Student: The target is TfoX N-terminal domain-containing protein, from Archaea.
Target sequence: MPSGANSLEKVRSVLPEITARKMMGEYLLYMDGILFGGIYDDRLLLKITKASSTMLKEYDSALPYDGGGEMILFSEPYDEELLKKVVMAMVPELRK
Starting binder sequence: DEELEEYLESVETLIEYFELEAENGIKGDYEIARMGLRVLKSMAASDKFSEAQKKEIRSLIKAYKVAYKNGDFAAMKEIFKKVRKIVRAAQ

Backbone model:
């Protein structure tokens, strides 16, 4: 299902440094040129990394679409400090 | 045309992703590459493309599956550059 610009605005209010790219009506999210997650069906999904799985143990998993790979659902209302910390920890892990 | 614009946006995003993946991605992360196959299949089923274009898209699907299985992001990028030409021609 398509994601709305309002969902992107909510994420950008916490992470103003990200860039977003449209993909089949959803959004791919980059920090420093590194893809760390996306907005799928108006849900913020983060890639599973050592940092995200460790820092977000209490968060549920979700699929971005049927047949997709498992991701961490960063559910609303956003814990803004946690979101900032986890994304910044994920970037060096995803960079190579 | 809104459908063709959406395809063009997705195709441009995939080309950019394949360029960035070569530089910055985690080895073996195929999620976005998997979405590339979904784009191609959607195009092959869309009435926005001629039968000749759909035949070309189906041929590109075959090549893409091979590239995907082999983890060949450079080949996936080159395939999507061809896809971009098809979308632009349909506009």
């Amino acid at each position: 299902m398509p994601s709305g610009a309002n969902s992107l605005e909510k994420v950008r209010s916490v992470l103003p440094e990200i860039t977003a790219r449209k993909m089949m009506g959803e959004y791919l999210l980059y920090m420093d040129g590194i893809l760390f997650g996306g907005i799928y069906d108006d849900r913020l999904l983060l890639k599973i990394t050592k940092a995200s799985s460790t820092m977000l143990k209490e968060y549920d998993s979700a699929l971005p679409y049927d047949g997709g790979g498992e991701m961490i659902l960063f559910s609303e209302p956003y814990d803004e400090e946690l979101l900032k910390k986890v994304v910044m920890a994920m970037v060096p892990e995803l960079r190579k | 045309d809104e459908e063709l614009e959406e395809y063009l946006e997705s195709v441009e995003t995939l080309i950019e992703y394949f360029e960035l993946e070569a530089e910055n991605g985690i080895k073996g992360d195929y999620e976005i590459a998997r979405m590339g196959l979904r784009v191609l299949k959607s195009m092959a089923a869309s009435d926005k493309f001629s039968e000749a274009q759909k035949k070309e898209i189906r041929s590109l699907i075959k090549a893409y599956k091979v590239a995907y299985k082999n983890g060949d992001f450079a080949a996936m990028k080159e395939i999507f550059k061809k896809v971009r030409k098809i979308v632009r021609a349909a506009q």
Every structure and every outcome we discuss is a model's prediction, and none has been tested at the bench. First mutant: E16D+M35L. On the binder's helix 1, E16 packs on the target's R21 and forms a salt bridge with it; on helix 2, M35 packs on the target's M23, Y40 and Y65. Does E16D+M35L weaken or strengthen binding to the target?

Tutor: Neither, by prediction; it's steady, so the working design stays as it was. D16 keeps both the packing and the salt bridge with R21, and L35 still packs on M23 and Y65, though not Y40. Each swap preserves the character of the side chain, acidic or nonpolar, which probably explains the small effect.

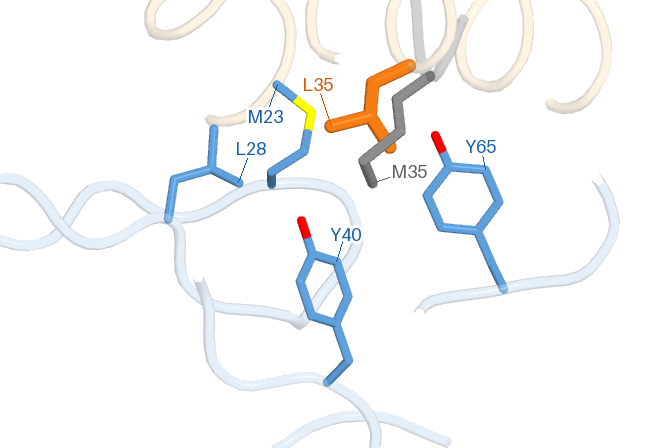
Close-up of M35L, with the old side chain in gray, the new one in orange and the target's M23, L28, Y40 and Y65 in blue. Here and below, any dashes link polar atoms that lie close in one sampled model; the text counts only contacts that most of the models share.

Student: Next, E2P+E6M, both on helix 1. E2 has no steady contact with the target, while the side chain of E6 hydrogen-bonds to the backbone of the target's G25. Does this variant lose affinity for the target?

Tutor: No, it is predicted to gain affinity, so P2 and M6 both go into the working design. M6 gives up the hydrogen bond and packs on the target's M24, where the binder's Y7 now packs too. A nonpolar side chain likely suits M24 better than an acid does. P2 still touches nothing steadily, but the swaps came together, so its share is unknown.

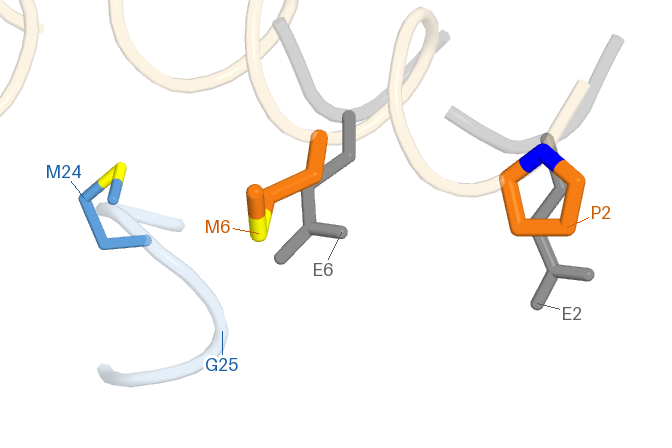
Close-up of E6M and E2P, with the target's M24 and G25.

Student: Now T13I+E16G, again on helix 1. T13 packs on the target's R21 and M23, and its side chain hydrogen-bonds to the backbone of K22. E16 has its packing and salt bridge with R21. How does T13I+E16G alter the way the binder recognises the target?

Tutor: Recognition is predicted to worsen, by a large margin, and the working design stands. I13 still packs on R21 and M23 but can't make the hydrogen bond, and G16 has no steady contact left. Glycine has no side chain to offer R21, and isoleucine has no polar group for K22, so either loss could contribute.

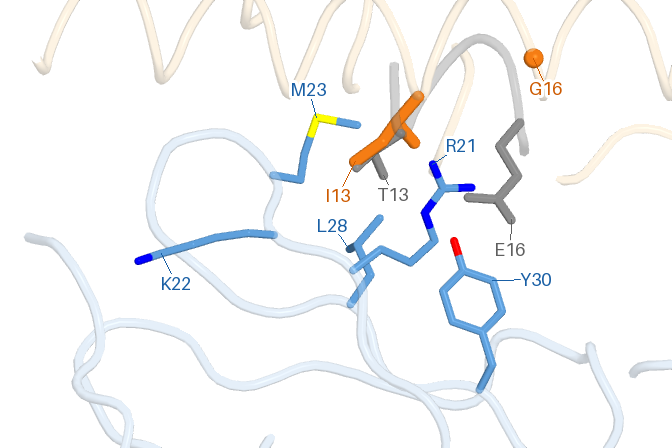
Close-up of T13I and E16G, with the target's R21, K22, M23, L28 and Y30.

Student: K27R+D29E moves to the loop after helix 1. K27 shares a backbone-to-backbone hydrogen bond with the target's L94 and packs on R95 and K96; D29 forms a salt bridge with K47. Any binding penalty from it?

Tutor: None predicted, and no bonus either, so nothing is carried forward. R27 hardly meets K96, but E29 keeps the salt bridge with K47, and the binder's E31 adds one of its own. Keeping an acid near that lysine may be what holds things level.

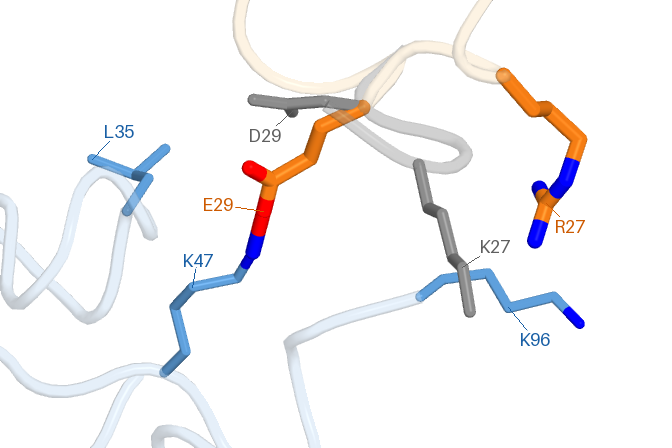
Close-up of K27R and D29E, the old binder laid onto the new pose, with the target's L35, K47 and K96.

Student: D29E+E31R, then. D29 has its salt bridge with K47. E31, at the start of helix 2, packs on the target's Y65 and G68 and hydrogen-bonds to Y65 and to the backbone of G69. Before I put D29E+E31R on the order sheet, tell me: does it hurt binding to the target?

Tutor: Yes, binding is expected to suffer, and the working design is unchanged. R31 sits close to K47, positive against positive, and E29 loses its salt bridge. Since D29E was tolerated alongside K27R, suspicion falls more on E31R, probably through charge repulsion.

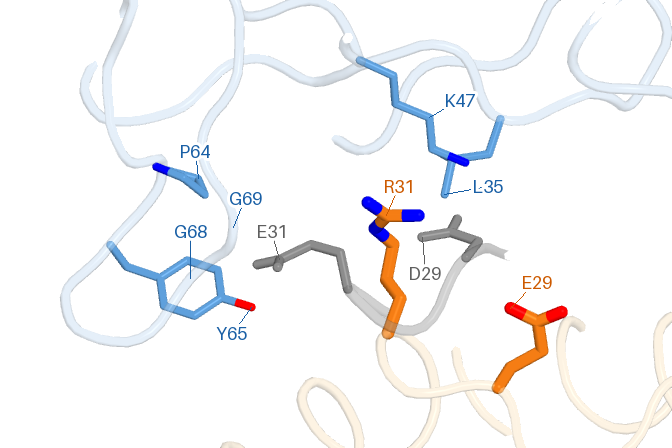
Close-up of E31R and D29E, with the target's L35, K47, P64, Y65, G68 and G69.

Student: L14Y+R38L pairs the two helices. L14, on helix 1, packs on the target's M23; R38, on helix 2, packs on Y65. Any binding benefit from L14Y+R38L?

Tutor: None predicted. It's a serious liability, and the working design stays. Oddly, Y14 still packs on M23 and L38 still packs on Y65, while the binder's L20 gains packing on Y30. T13 trades M23 for L28. The contacts don't really explain so large a drop, and the pair can't be split.

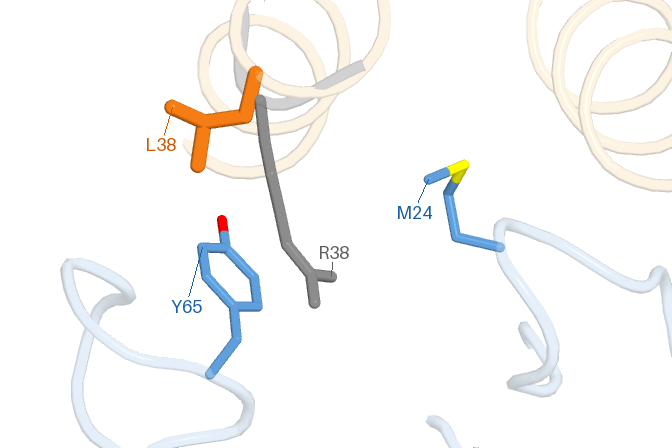
Close-up of R38L, with the target's M24 and Y65.

Student: E31D+F73P next. E31 has those contacts with Y65, G68 and G69; F73, on helix 4, has no steady contact. Does this mutant weaken or strengthen binding to the target?

Tutor: Neither, according to the model; it holds level and isn't adopted. D31 exchanges the earlier contacts for a salt bridge with K47, and P73 stays clear of the target. The negative charge at 31 survives, which fits a lysine neighbour.

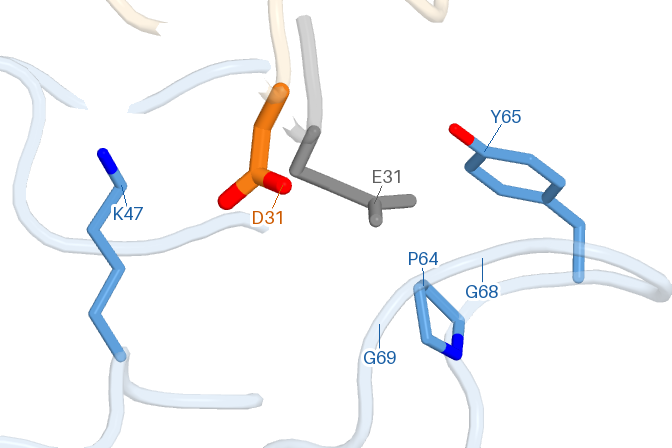
Close-up of E31D, with the target's K47, P64, Y65, G68 and G69.

Student: S10L+R38F. On helix 1, S10 packs on the target's M23 and M24, and its side chain hydrogen-bonds to the backbone of M24. R38 packs on Y65. Does the S10L+R38F variant lose affinity for the target?

Tutor: Yes, a large loss is predicted, so the working design remains. The model can't place this mutant reliably, so its new contacts can't be read. Leucine can't replace serine's hydrogen bond, which may matter, but R38F changed at the same time.

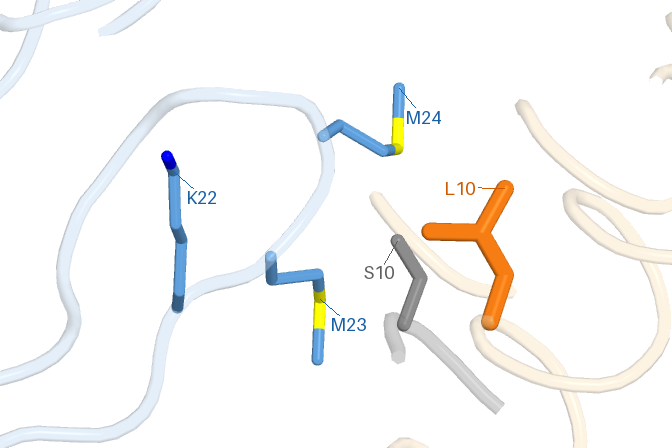
Close-up of S10L, with the target's K22, M23 and M24.

Student: Y7I+M35Y. Y7, on helix 1, packs on the target's M24; M35 packs on M23 and Y65. How does this one alter recognition?

Tutor: It worsens, by prediction, and neither swap is kept. Y35 reaches more of the target, packing on M23, M24, Y40 and Y65, but I7 loses its steady contact with M24. The smaller, non-aromatic side chain at 7 may be the cost, though the pair leaves that open.

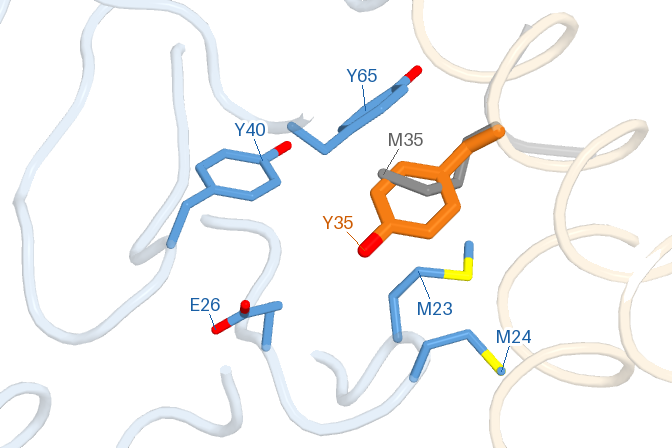
Close-up of M35Y, with the target's M23, M24, E26, Y40 and Y65.

Student: E16R+S42I. E16 has its packing and salt bridge with R21; S42, on helix 2, hardly meets M24. Any binding penalty from reversing that charge?

Tutor: None predicted, and no gain, so the working design stays. R16 still packs on R21 despite the like charge, and I42 now packs on M24. The salt bridge at 16 may matter less than having a side chain there, unless I42 is compensating.

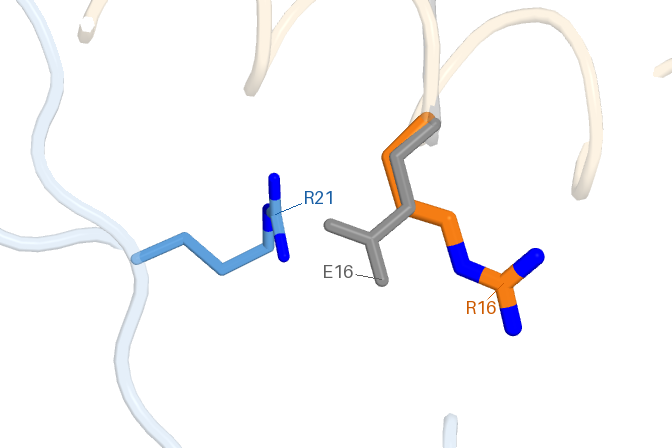
Close-up of E16R, with the target's R21.

Student: E9Q+R34D. E9, on helix 1, packs on the target's K22; R34, on helix 2, only grazes Y65 and G67 to G69. Before I put E9Q+R34D on the order sheet, does it hurt binding?

Tutor: No, it's predicted to be essentially neutral, and nothing is carried forward. Q9 still packs on K22, and D34 has no steady contact. The binder shifts: D29 leaves K47 for a salt bridge with K96, and E31 takes over K47. Acids in this region seem able to share the lysines between them.

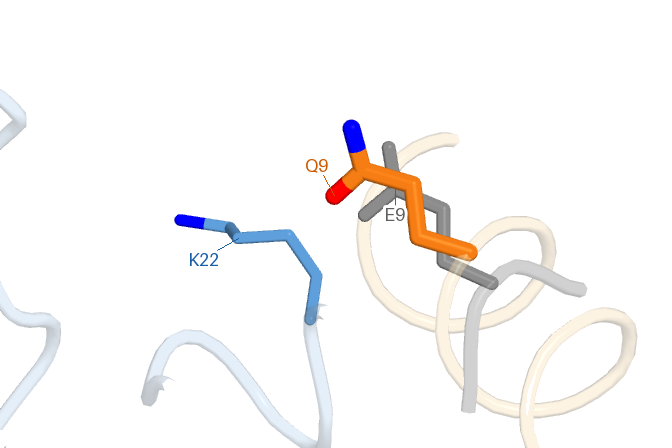
Close-up of E9Q, with the target's K22.

Student: T13W+R38D. T13 packs on R21 and M23 and hydrogen-bonds to the backbone of K22; R38 packs on Y65. Any binding benefit from T13W+R38D?

Tutor: No; the model expects a large loss, and the working design holds. W13 packs on R21, M23, L28 and Y30, and D38 hydrogen-bonds to Y65, yet the hydrogen bond to K22 is gone. The whole binder shifts and S10 loses M23. Tryptophan's bulk may be too much at 13, though R38D could share the blame.

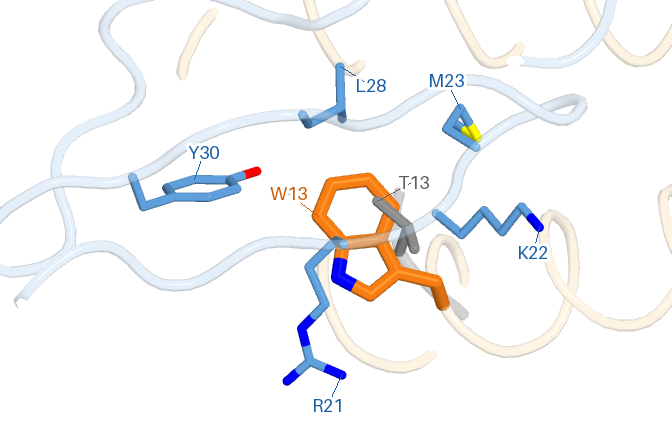
Close-up of T13W, with the target's R21, K22, M23, L28 and Y30.

Student: E16I+G25A. E16 has its R21 contacts; the binder's own G25, in the loop, shares a backbone-to-backbone hydrogen bond with the target's K96. Does the mutant weaken or strengthen binding?

Tutor: Neither; predicted binding is steady and the working design stays. I16 packs on R21 without any charge, and A25 only grazes K96. With aspartate, arginine and now isoleucine all level at 16, the salt bridge looks dispensable, whereas contact with R21 persists in all three.

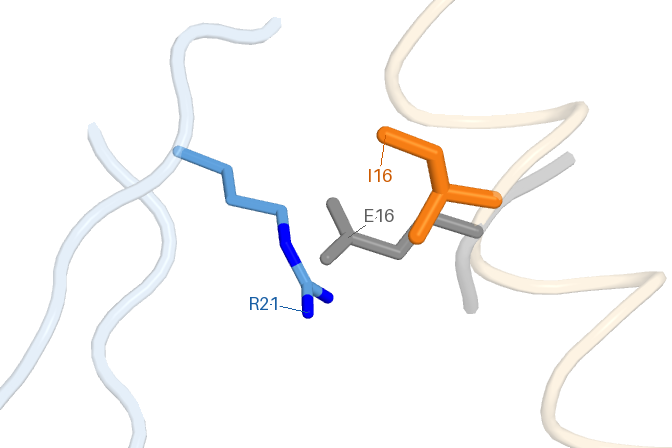
Close-up of E16I, with the target's R21.

Student: M6R+Y17M, both on helix 1. M6 packs on the target's M24, and Y17 packs on L35. Does this variant lose affinity for the target?

Tutor: Yes, and heavily, by prediction; M6 and Y17 stay. R6 still packs on M24 and also on G25, while M17 leaves L35 for Y30. A charged side chain is probably a poorer partner for M24 than methionine, but Y17M may contribute too.

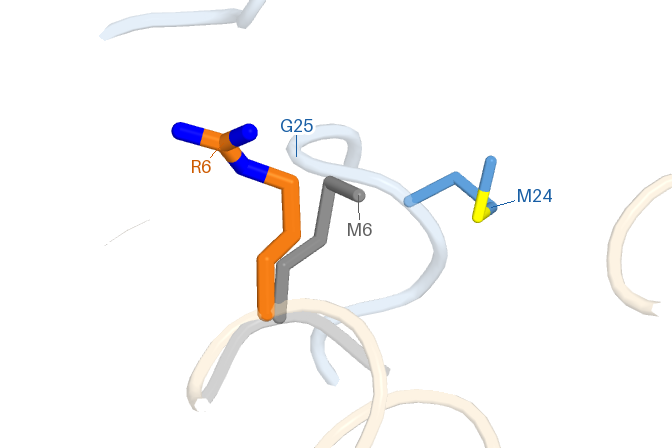
Close-up of M6R, with the target's M24 and G25.

Student: M6E+I26L puts the original glutamate back. M6 packs on M24; I26, in the loop, only grazes the target's G33, L94 and K96. How does it alter recognition?

Tutor: Recognition is predicted to worsen, so M6 stays. E6 regains its hydrogen bond to the G25 backbone and still packs on M24, but Y7 loses M24 and L26 has no steady contact. It agrees with the earlier gain from E2P+E6M: a nonpolar residue seems to suit position 6 better than an acid.

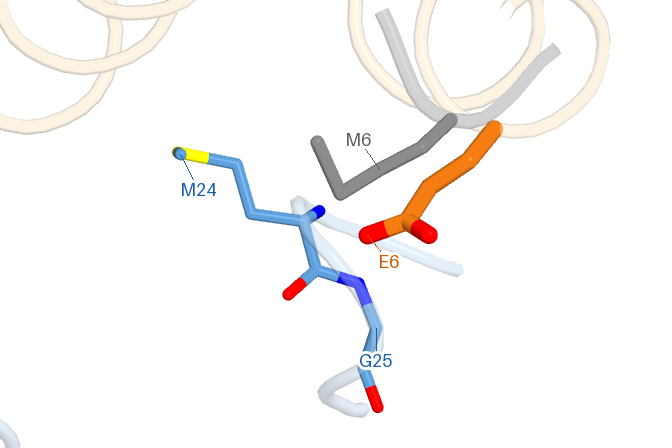
Close-up of M6E, with the target's M24 and G25.

Student: E16W+Y17A. E16 packs on R21 and forms the salt bridge; Y17 packs on L35. Any binding penalty from swapping both?

Tutor: None; the model predicts a large bonus, and W16 and A17 both join the working design. W16 packs on T19, R21 and Y30, T13 gains a hydrogen bond to R21, and L20 packs on Y30. A17 barely grazes Y30. Tryptophan's broad aromatic surface likely suits this arginine and tyrosine, but Y17A's part isn't isolated.

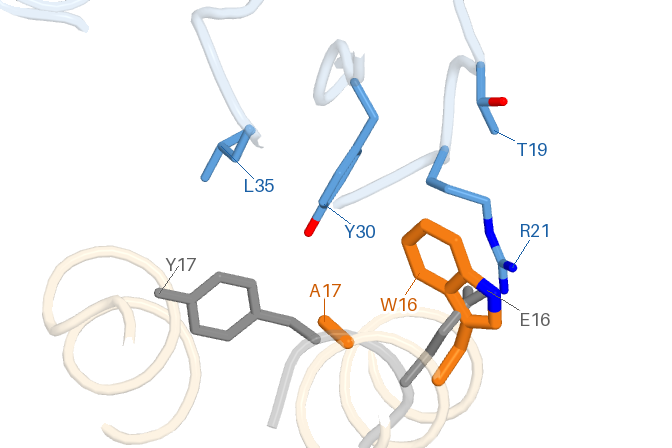
Close-up of E16W and Y17A, with the target's T19, R21, Y30 and L35.

Student: On that design, S10G+A17T. S10 packs on M23 and hydrogen-bonds to the backbone of M24; A17 barely grazes Y30. Before I put it on the order sheet, does it hurt binding?

Tutor: Yes, binding is predicted to suffer, and the working design stays. G10 only skims K22 and M23, and R38 loses M24. T17 gains a hydrogen bond to Y30, which evidently doesn't compensate. Glycine has no side chain to replace serine's hydrogen bond, a likely part of the loss.

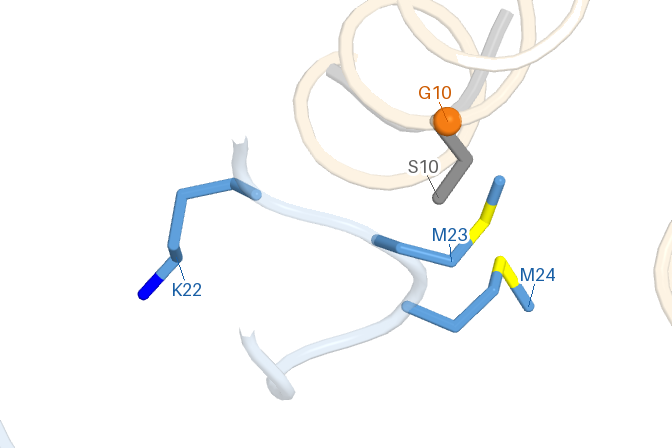
Close-up of S10G, with the target's K22, M23 and M24.

Student: So which design finishes best?

Tutor: The one carrying E2P, E6M, E16W and Y17A, predicted to bind far better than the start.
Final binder sequence: DPELEMYLESVETLIWAFELEAENGIKGDYEIARMGLRVLKSMAASDKFSEAQKKEIRSLIKAYKVAYKNGDFAAMKEIFKKVRKIVRAAQ

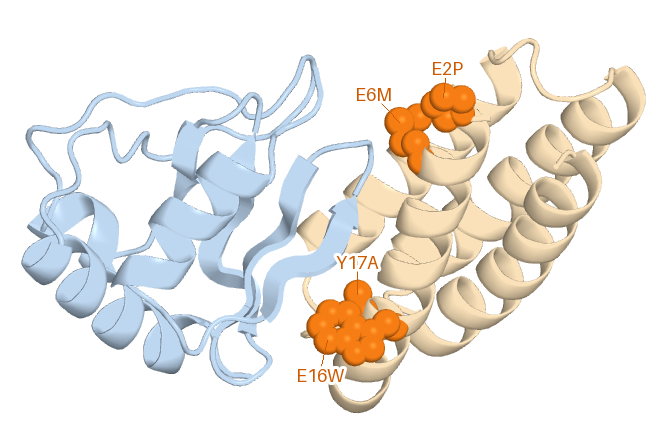
The whole final complex, with the target in pale blue, the binder in pale orange and the side chains that differ from the start as orange spheres.

Student: What does this target want from a binder?

Tutor: The predictions favor a helix 1 that covers the target's strand residues R21 to M23 and the neighbouring M24. Position 6 wants a nonpolar side chain such as methionine against M24; glutamate and arginine there both came in losing pairs. Position 7 does well with tyrosine on the same residue. At 10 and 13, small side chains that can hydrogen-bond, serine and threonine, hold the backbone of M24 and K22, and every pair that replaced either one lost.

Position 16 wants reach: tryptophan across T19, R21 and Y30 is in the best design, several other side chains hold level, and glycine came in a losing pair. Beside it, alanine at 17 goes with that tryptophan, though its own value is unproven.

Near K47, keep acids at 29 and 31 and avoid a positive charge at 31. On helix 2, a nonpolar residue at 35 suits the patch around M23, L28 and Y65; leucine was tolerated there. Leave L14 and R38 alone for now: every pair that changed them lost badly, though no swap there was tried by itself. And don't judge by contacts alone, since several losing mutants gained some.